# Side-chain changes in a minibinder against acyl carrier protein

The target was an acyl carrier protein from Pseudomonadota, a small protein that carries growing acyl chains during fatty acid synthesis. Its binding site consisted mainly of a helix and the neighbouring loops, with exposed hydrophobic side chains bordered by polar, often acidic ones. The binder was a helical miniprotein of 94 residues. All structures and binding outcomes described here were computed from modelled complexes, and none was measured.

Target sequence: MASNYDDILQKLNEHLKQFCPPEIEITPDTDLINQLAIDSVKLLNLVMEIEDEFDISVPLNALADVQTVHELANLIHQIKSAQ

Starting binder sequence: SSLSEEEREAAREAEFAIKFLLARKLKVEYRAMGLSAAERSRRTFIALAPASSMSESVREEVRESGITPEELRRERDLTAGLHREAIREFLASQ

Folding the sequences together gives this model.
Amino acid sequence: MASNYDDILQKLNEHLKQFCPPEIEITPDTDLINQLAIDSVKLLNLVMEIEDEFDISVPLNALADVQTVHELANLIHQIKSAQ
Amino acid sequence: SSLSEEEREAAREAEFAIKFLLARKLKVEYRAMGLSAAERSRRTFIALAPASSMSESVREEVRESGITPEELRRERDLTAGLHREAIREFLASQ
């Protein structure tokens, strides 16, 4: 794969589309809570889907600092790189 | 007396942490049951839903999933047990 981050971002966007209206454009700068209206239950479900997709374990304290799609994709990339 | 904003924020953070622990415990159980990734995601969503939305959105999701009434009862029992374990684990970590 030419870029692990780009693949992560693409797969993350696919998961995010399940939680928001189809007309919403998702970009790396999109705010997960304020623009996508992802509540805590949706966020936890998304994180569990991500852990299954990428075979990782996301630390809860790292999640507290995540606000945008890019930040979440970068966190996933960092965790994958440290495996 | 009412809670301060700081106390309300702490309660929201605790609730999120407990649900995070519960979601992880559910994932472990669902993997042991041999459920697919899609089935695990669906059941986790149902288990984590707030009580008020469980009357509306959970019933719709249950209908679409084809889960039987006996399976749903087992799901509720499993979730309740794991939720108590998640609370216990959270409190022990404080």

In the starting model, F16, F20 and A23 of binder helix 1 covered a target patch that included L44, M48 and L60. From helix 2, F45 and L48 rested against target V41. Binder R24, K27, R31 and R40 formed salt bridges with target E51 or D52. Each variant was made by mutating the best design so far, initially this starting binder, and was judged against it.

(1) The model indicated that F20→N with R40→L greatly weakened the interface. Binder F20 had lain against target L44, M48, L60 and L63, while R40, in helix 2, had paired with target D52. The variant had no reliable bound arrangement. A polar amide in a hydrophobic patch and a lost salt bridge were both plausible causes, but their effects could not be separated.

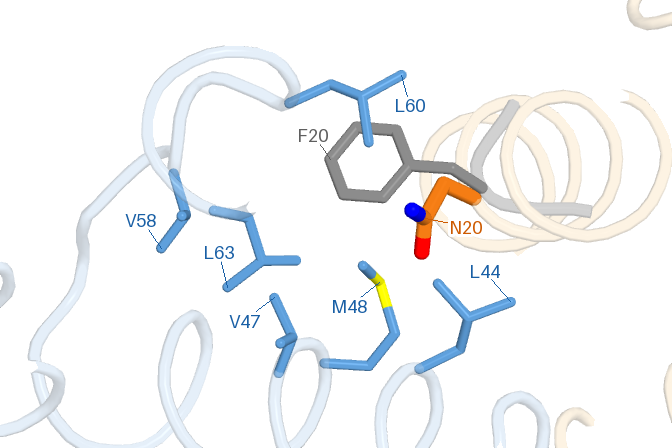
F20→N, overlaid on the earlier pose near target L44, M48, L60 and L63, with the old side chain gray, the new one orange and target residues blue. These views use one predicted model apiece and draw its polar contacts as dashes; the text counts only contacts that most of the models share.

(2) K19→V with S41→E was a probable impairment, and a large one. In helix 1, binder K19 had only grazed target V41 and L44; in helix 2, S41 had hydrogen-bonded to target N45 and E49. The model could not place this variant with confidence. The new glutamate may have been repelled by target E49, although the valine could also have contributed.

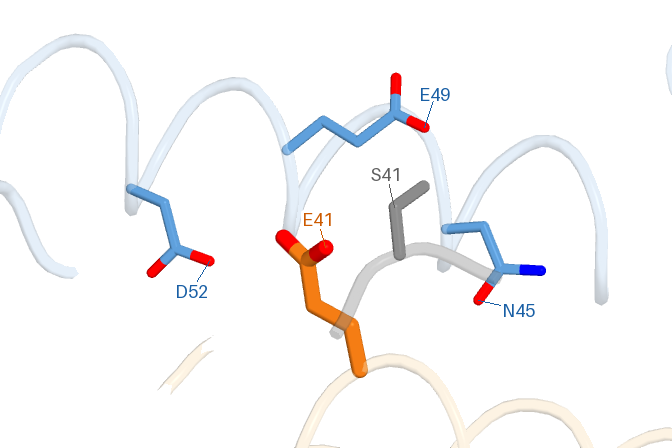
S41→E beside target N45, E49 and D52.

(3) F16→T seemed to diminish predicted affinity sharply. The binder's phenyl ring had spanned target S40, L43, L44 and L60, and without it no dependable complex emerged. Threonine, short and partly polar, was probably unable to cover the same leucine-rich surface.

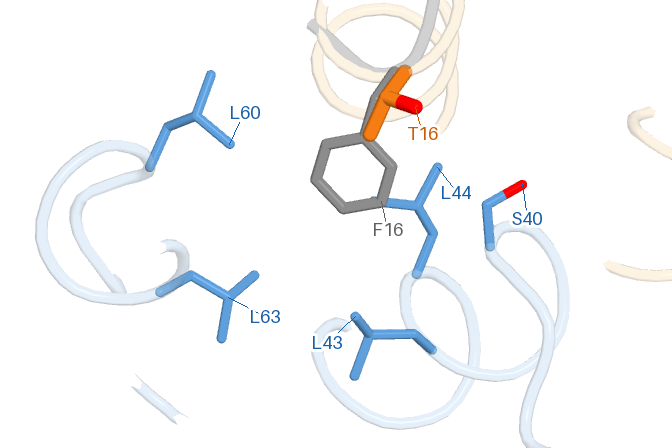
F16→T, overlaid on the earlier pose, with target S40, L43, L44 and L60.

(4) According to the model, F16→Y weakened the interface severely. Tyrosine kept the ring and added only a hydroxyl, yet the binder's placement again became uncertain. Together with variant 3, this suggested that the target leucines there suited a large nonpolar group and offered a hydroxyl neither room nor a partner.

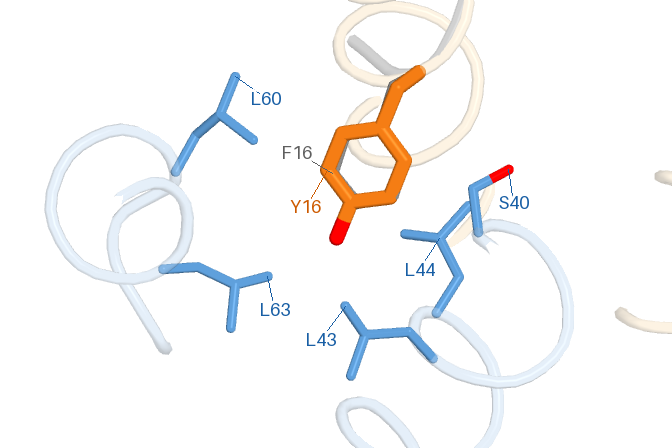
F16→Y among target L43, L44, L60 and L63.

(5) For R31→Y, the prediction was a probable impairment. Binder R31, in helix 1, had formed a salt bridge with target D52, whereas tyrosine made no lasting contact. Either the loss of charge or the presence of a bulky ring at this polar edge could have been responsible.

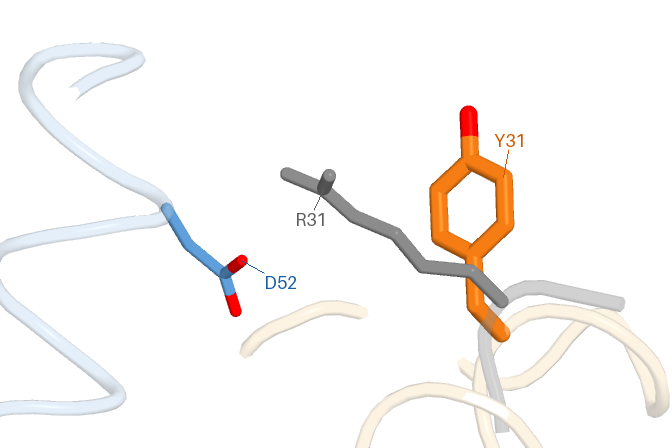
R31→Y near target D52.

(6) R40→E appeared to reduce computed affinity greatly. The binder's arginine had paired with target D52, and reversing its charge left no trustworthy pose. The likely explanation was that an attraction had become a repulsion between carboxylates.

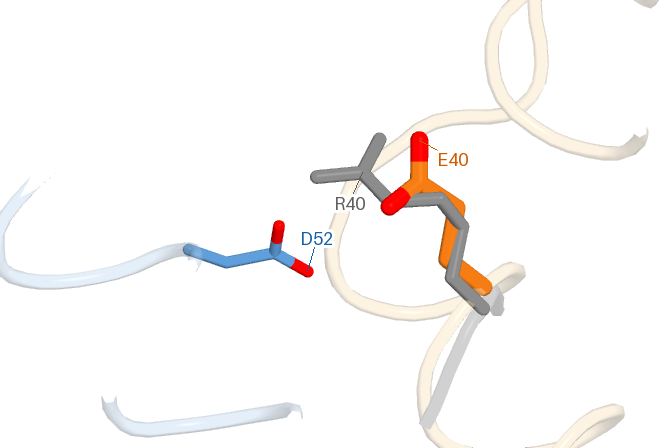
R40→E, overlaid on the earlier pose, with target D52.

(7) The model found that K19→L strengthened the interface, and this variant became the best design so far. The binder's lysine had brushed target V41 and L44, and leucine merely brushed L44. Elsewhere, binder K27 came to rest against target D52. Removing a charge beside hydrophobic surface may have helped, but the direct contacts explained little.

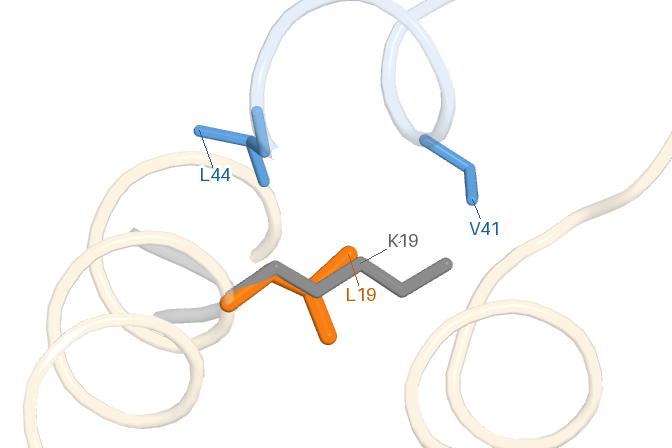
K19→L beside target V41 and L44.

(8) F16→D with F20→S was a probable and severe impairment. Between them, the binder's rings had covered target S40, L44, M48, L60 and L63. With small polar replacements, no convincing complex was obtained. Loss of hydrophobic burial was the likely cause, though the share of each mutation was unknown.

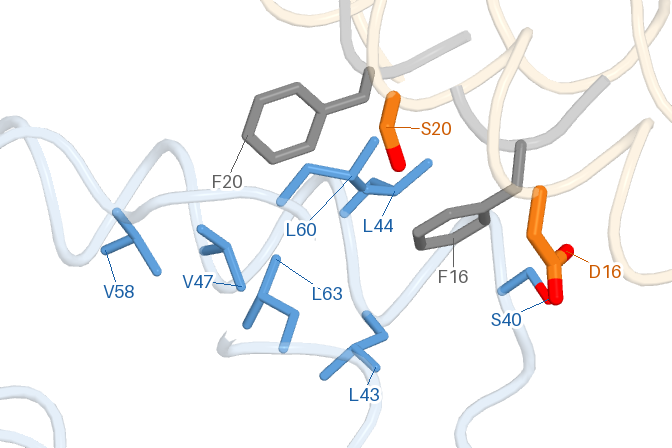
F16→D and F20→S facing target S40, L44, L60 and L63.

(9) F20→Y seemed to enhance predicted affinity and was carried forward with L19. The ring still lay on target L44, L60 and L63, exchanged M48 for P59, and now hydrogen-bonded to the backbone of target V58 and L60. Binder R24 lost its own bond to that backbone, while binder S55 and S57 gained bonds to target D39 and K42, respectively. Unlike position 16, position 20 apparently put a hydroxyl within reach of main-chain partners.

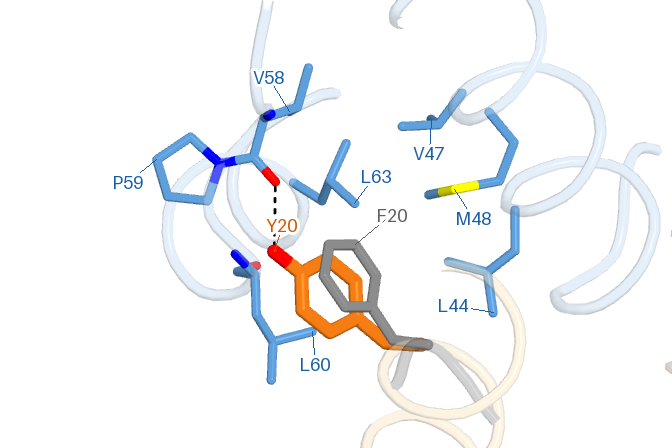
F20→Y with target L44, V58, P59, L60 and L63.

(10) In the model, A23→I weakened the interface greatly. Binder A23 had touched target M48, and isoleucine reached V41 and L44 as well. However, binder Y20 lost its contact with target P59 and its bond to the target V58 backbone, and binder F16 left target L43. The branched side chain probably wedged the surfaces out of register, so that extra local contact came at the expense of overall fit.

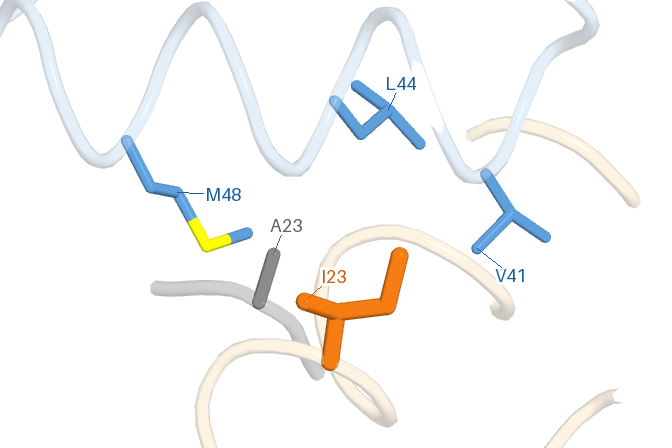
A23→I against target V41, L44 and M48.

(11) A23→F with A49→S was predicted to be a probable impairment. Binder F23 spread beyond target M48 to V41, L44 and N45, while position 49, in helix 2, lost its faint contact with target V41. Binder Y20 withdrew from target L63, and binder F45 from target V41. Crowding at position 23 would agree with variant 10, but the serine was not tested alone.

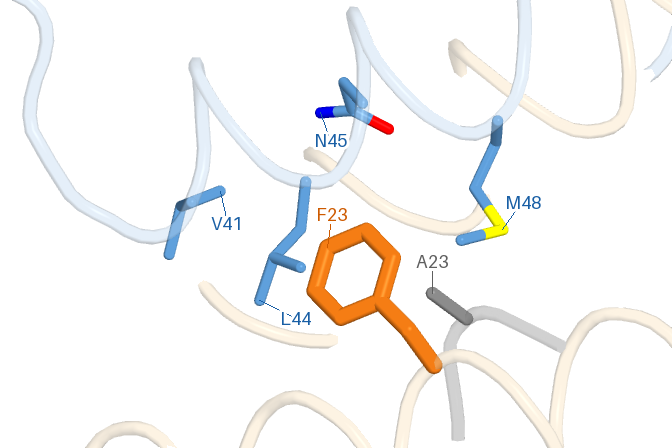
A23→F against target V41, L44, N45 and M48.

(12) V58→T with S65→R, both in binder helix 3, appeared to raise predicted affinity, and both joined the best design so far. Binder V58 had leaned on target V41; threonine instead hydrogen-bonded to target D39 through its side chain and backbone. Binder S65 had made no stable contact, and arginine only skimmed target Q18, F19 and N45. A hydroxyl is a good partner for aspartate, but neither mutation could be credited separately.

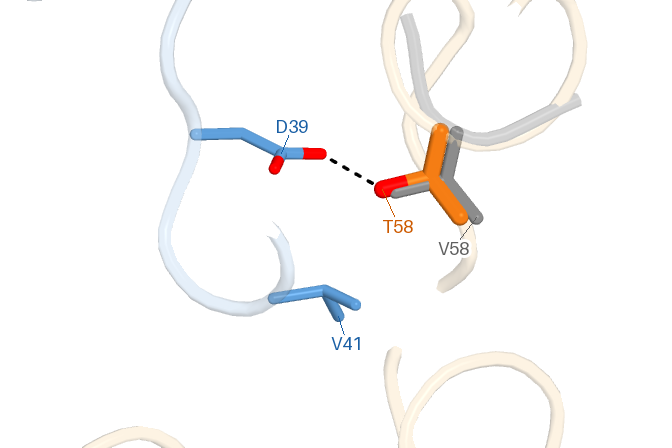
Binder V58→T beside target D39 and V41.

(13) The model suggested that R31→A left the interface about as strong as before, and the mutation was not kept. The salt bridge to target D52 disappeared, while binder K27 regained contact with target M48. Binder K27 and R40 also paired with D52, perhaps making R31 dispensable. In hindsight, variant 5 may have reflected the tyrosine itself or its different background.

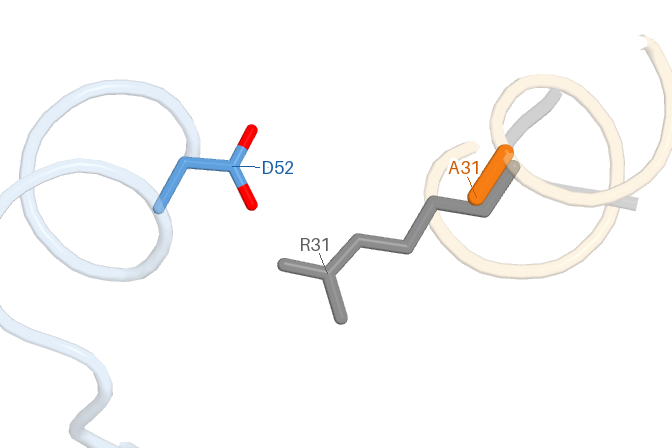
R31→A near target D52.

(14) Y20→F with S57→N amounted to a probable impairment. Phenylalanine kept the contacts with target L44, L60 and L63 but lost P59 and the backbone hydrogen bonds. Binder S57, in helix 3, had bonded to target K42 and the A37 backbone, which asparagine scarcely reached. Variant 9 implicated the missing tyrosine hydroxyl, although both mutations may have mattered.

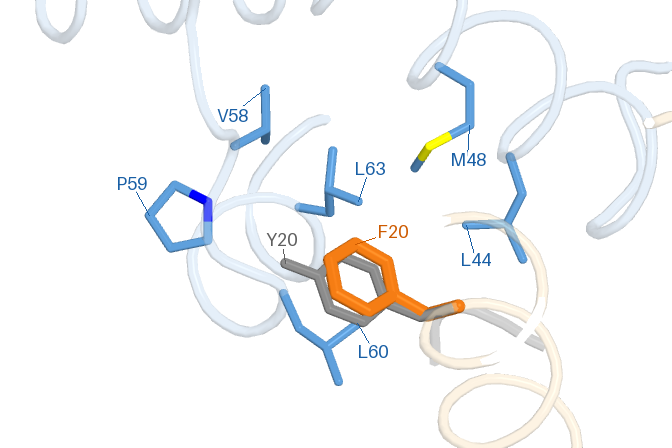
Y20→F with target L44, V58, P59, L60 and L63.

(15) S41→T with F45→H seemed to lower expected affinity steeply. Binder S41 had hydrogen-bonded to target N45 and E49, and binder F45 had covered target V41 and N45. The variant could not be positioned reliably. Threonine's extra methyl group may have crowded a close contact, or the more polar histidine may have suited the valine poorly.

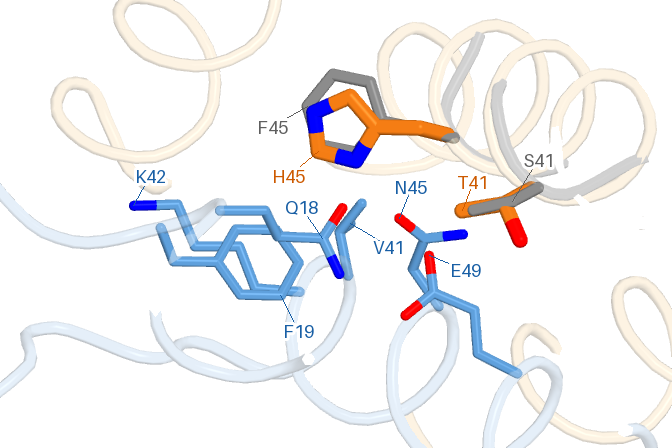
S41→T and F45→H, overlaid on the earlier pose, with target V41, N45 and E49.

(16) By the model's account, L48→V made the interface much weaker. Leucine had contacted target V41, and valine touched both V41 and L44. Meanwhile, binder Y20 shifted toward target V47 and M48, losing P59 and its bond to the L60 backbone, and binder F16 lost target L63. The shorter side chain may have let the binder settle differently, disturbing its aromatic contacts.

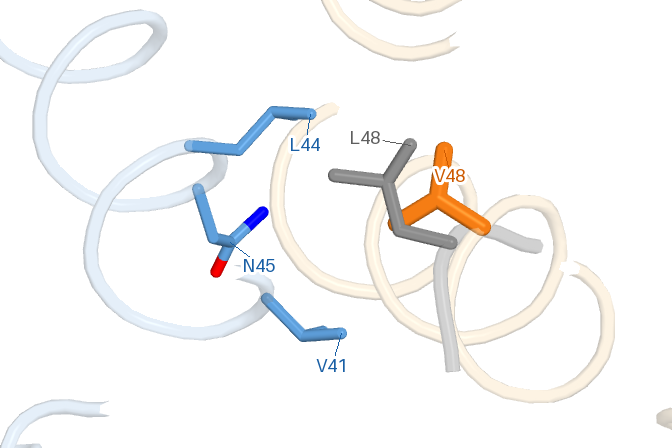
L48→V beside target V41, L44 and N45.

(17) R24→I with R31→H emerged as a probable impairment. Binder R24 had formed a salt bridge with target E51 and a hydrogen bond with target S57, and binder R31 had paired with target D52. Neither replacement held a steady contact. The tolerance of alanine at position 31 cast suspicion on R24→I, but variant 5 showed that a ring at 31 could also be costly.

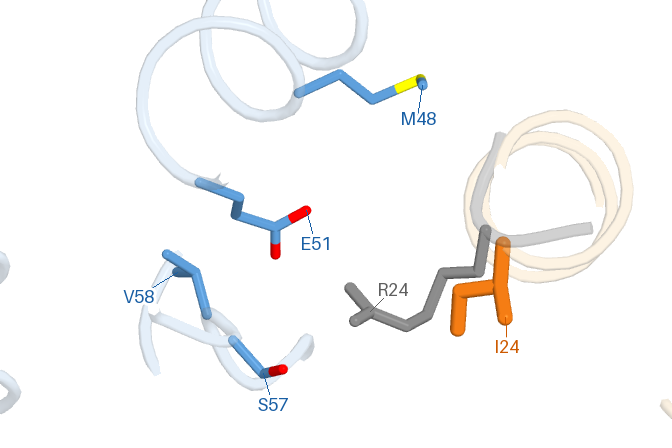
R24→I near target M48, E51, S57 and V58.

(18) S52→A with E61→N seemed to diminish predicted affinity. Binder position 52, in a loop, barely reached target V41 with either side chain. Binder E61, in helix 3, had lain against target F19 and formed a salt bridge with K42; asparagine merely touched K42. Binder T58 also lost its backbone bond to target D39. The missing charge pair was a plausible cause, though it was not isolated.

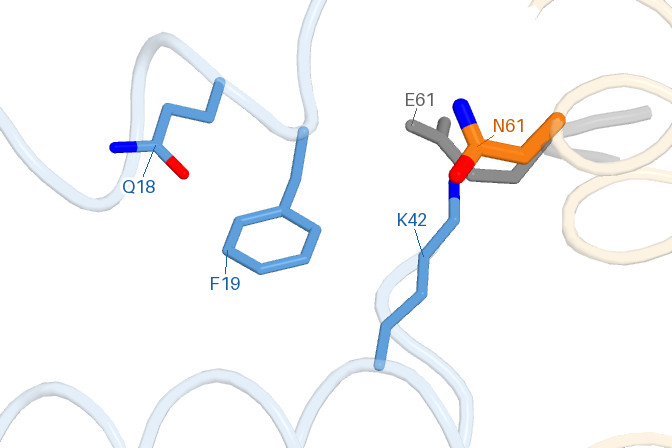
E61→N with target Q18, F19 and K42.

The best design overall was variant 12, which carried K19→L, F20→Y, V58→T and S65→R. It was predicted to be far better than the start, and its interface was modelled with confidence.

Final binder sequence: SSLSEEEREAAREAEFAILYLLARKLKVEYRAMGLSAAERSRRTFIALAPASSMSESTREEVRERGITPEELRRERDLTAGLHREAIREFLASQ

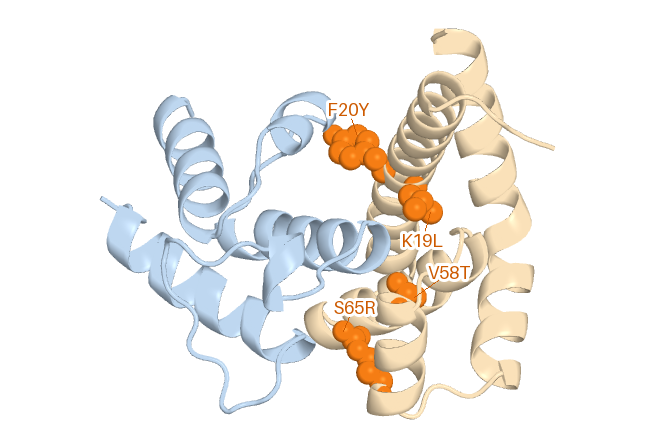
The whole final complex, with the target pale blue, the binder pale orange and side chains that differ from the start shown as orange spheres.

Against this target, the predictions favored an aromatic centre: phenylalanine at binder position 16 on the target's leucines, and tyrosine at 20, where a hydroxyl could reach the backbone of target V58 and L60. Around it they favored alanine at binder position 23 and leucine at 19 and 48. At the rim they favored complementary charges, with binder R24, K27 and especially R40 facing target E51 and D52, and binder E61 facing target K42. Support for binder R24, S41, F45, S57, T58, E61 and R65 came only from paired mutations, and K27 was never varied. The changes to avoid were polar groups at binder position 16, small polar residues at 20, added bulk at 23, a shorter branched residue at 48, and acidic side chains facing the target's acidic edge.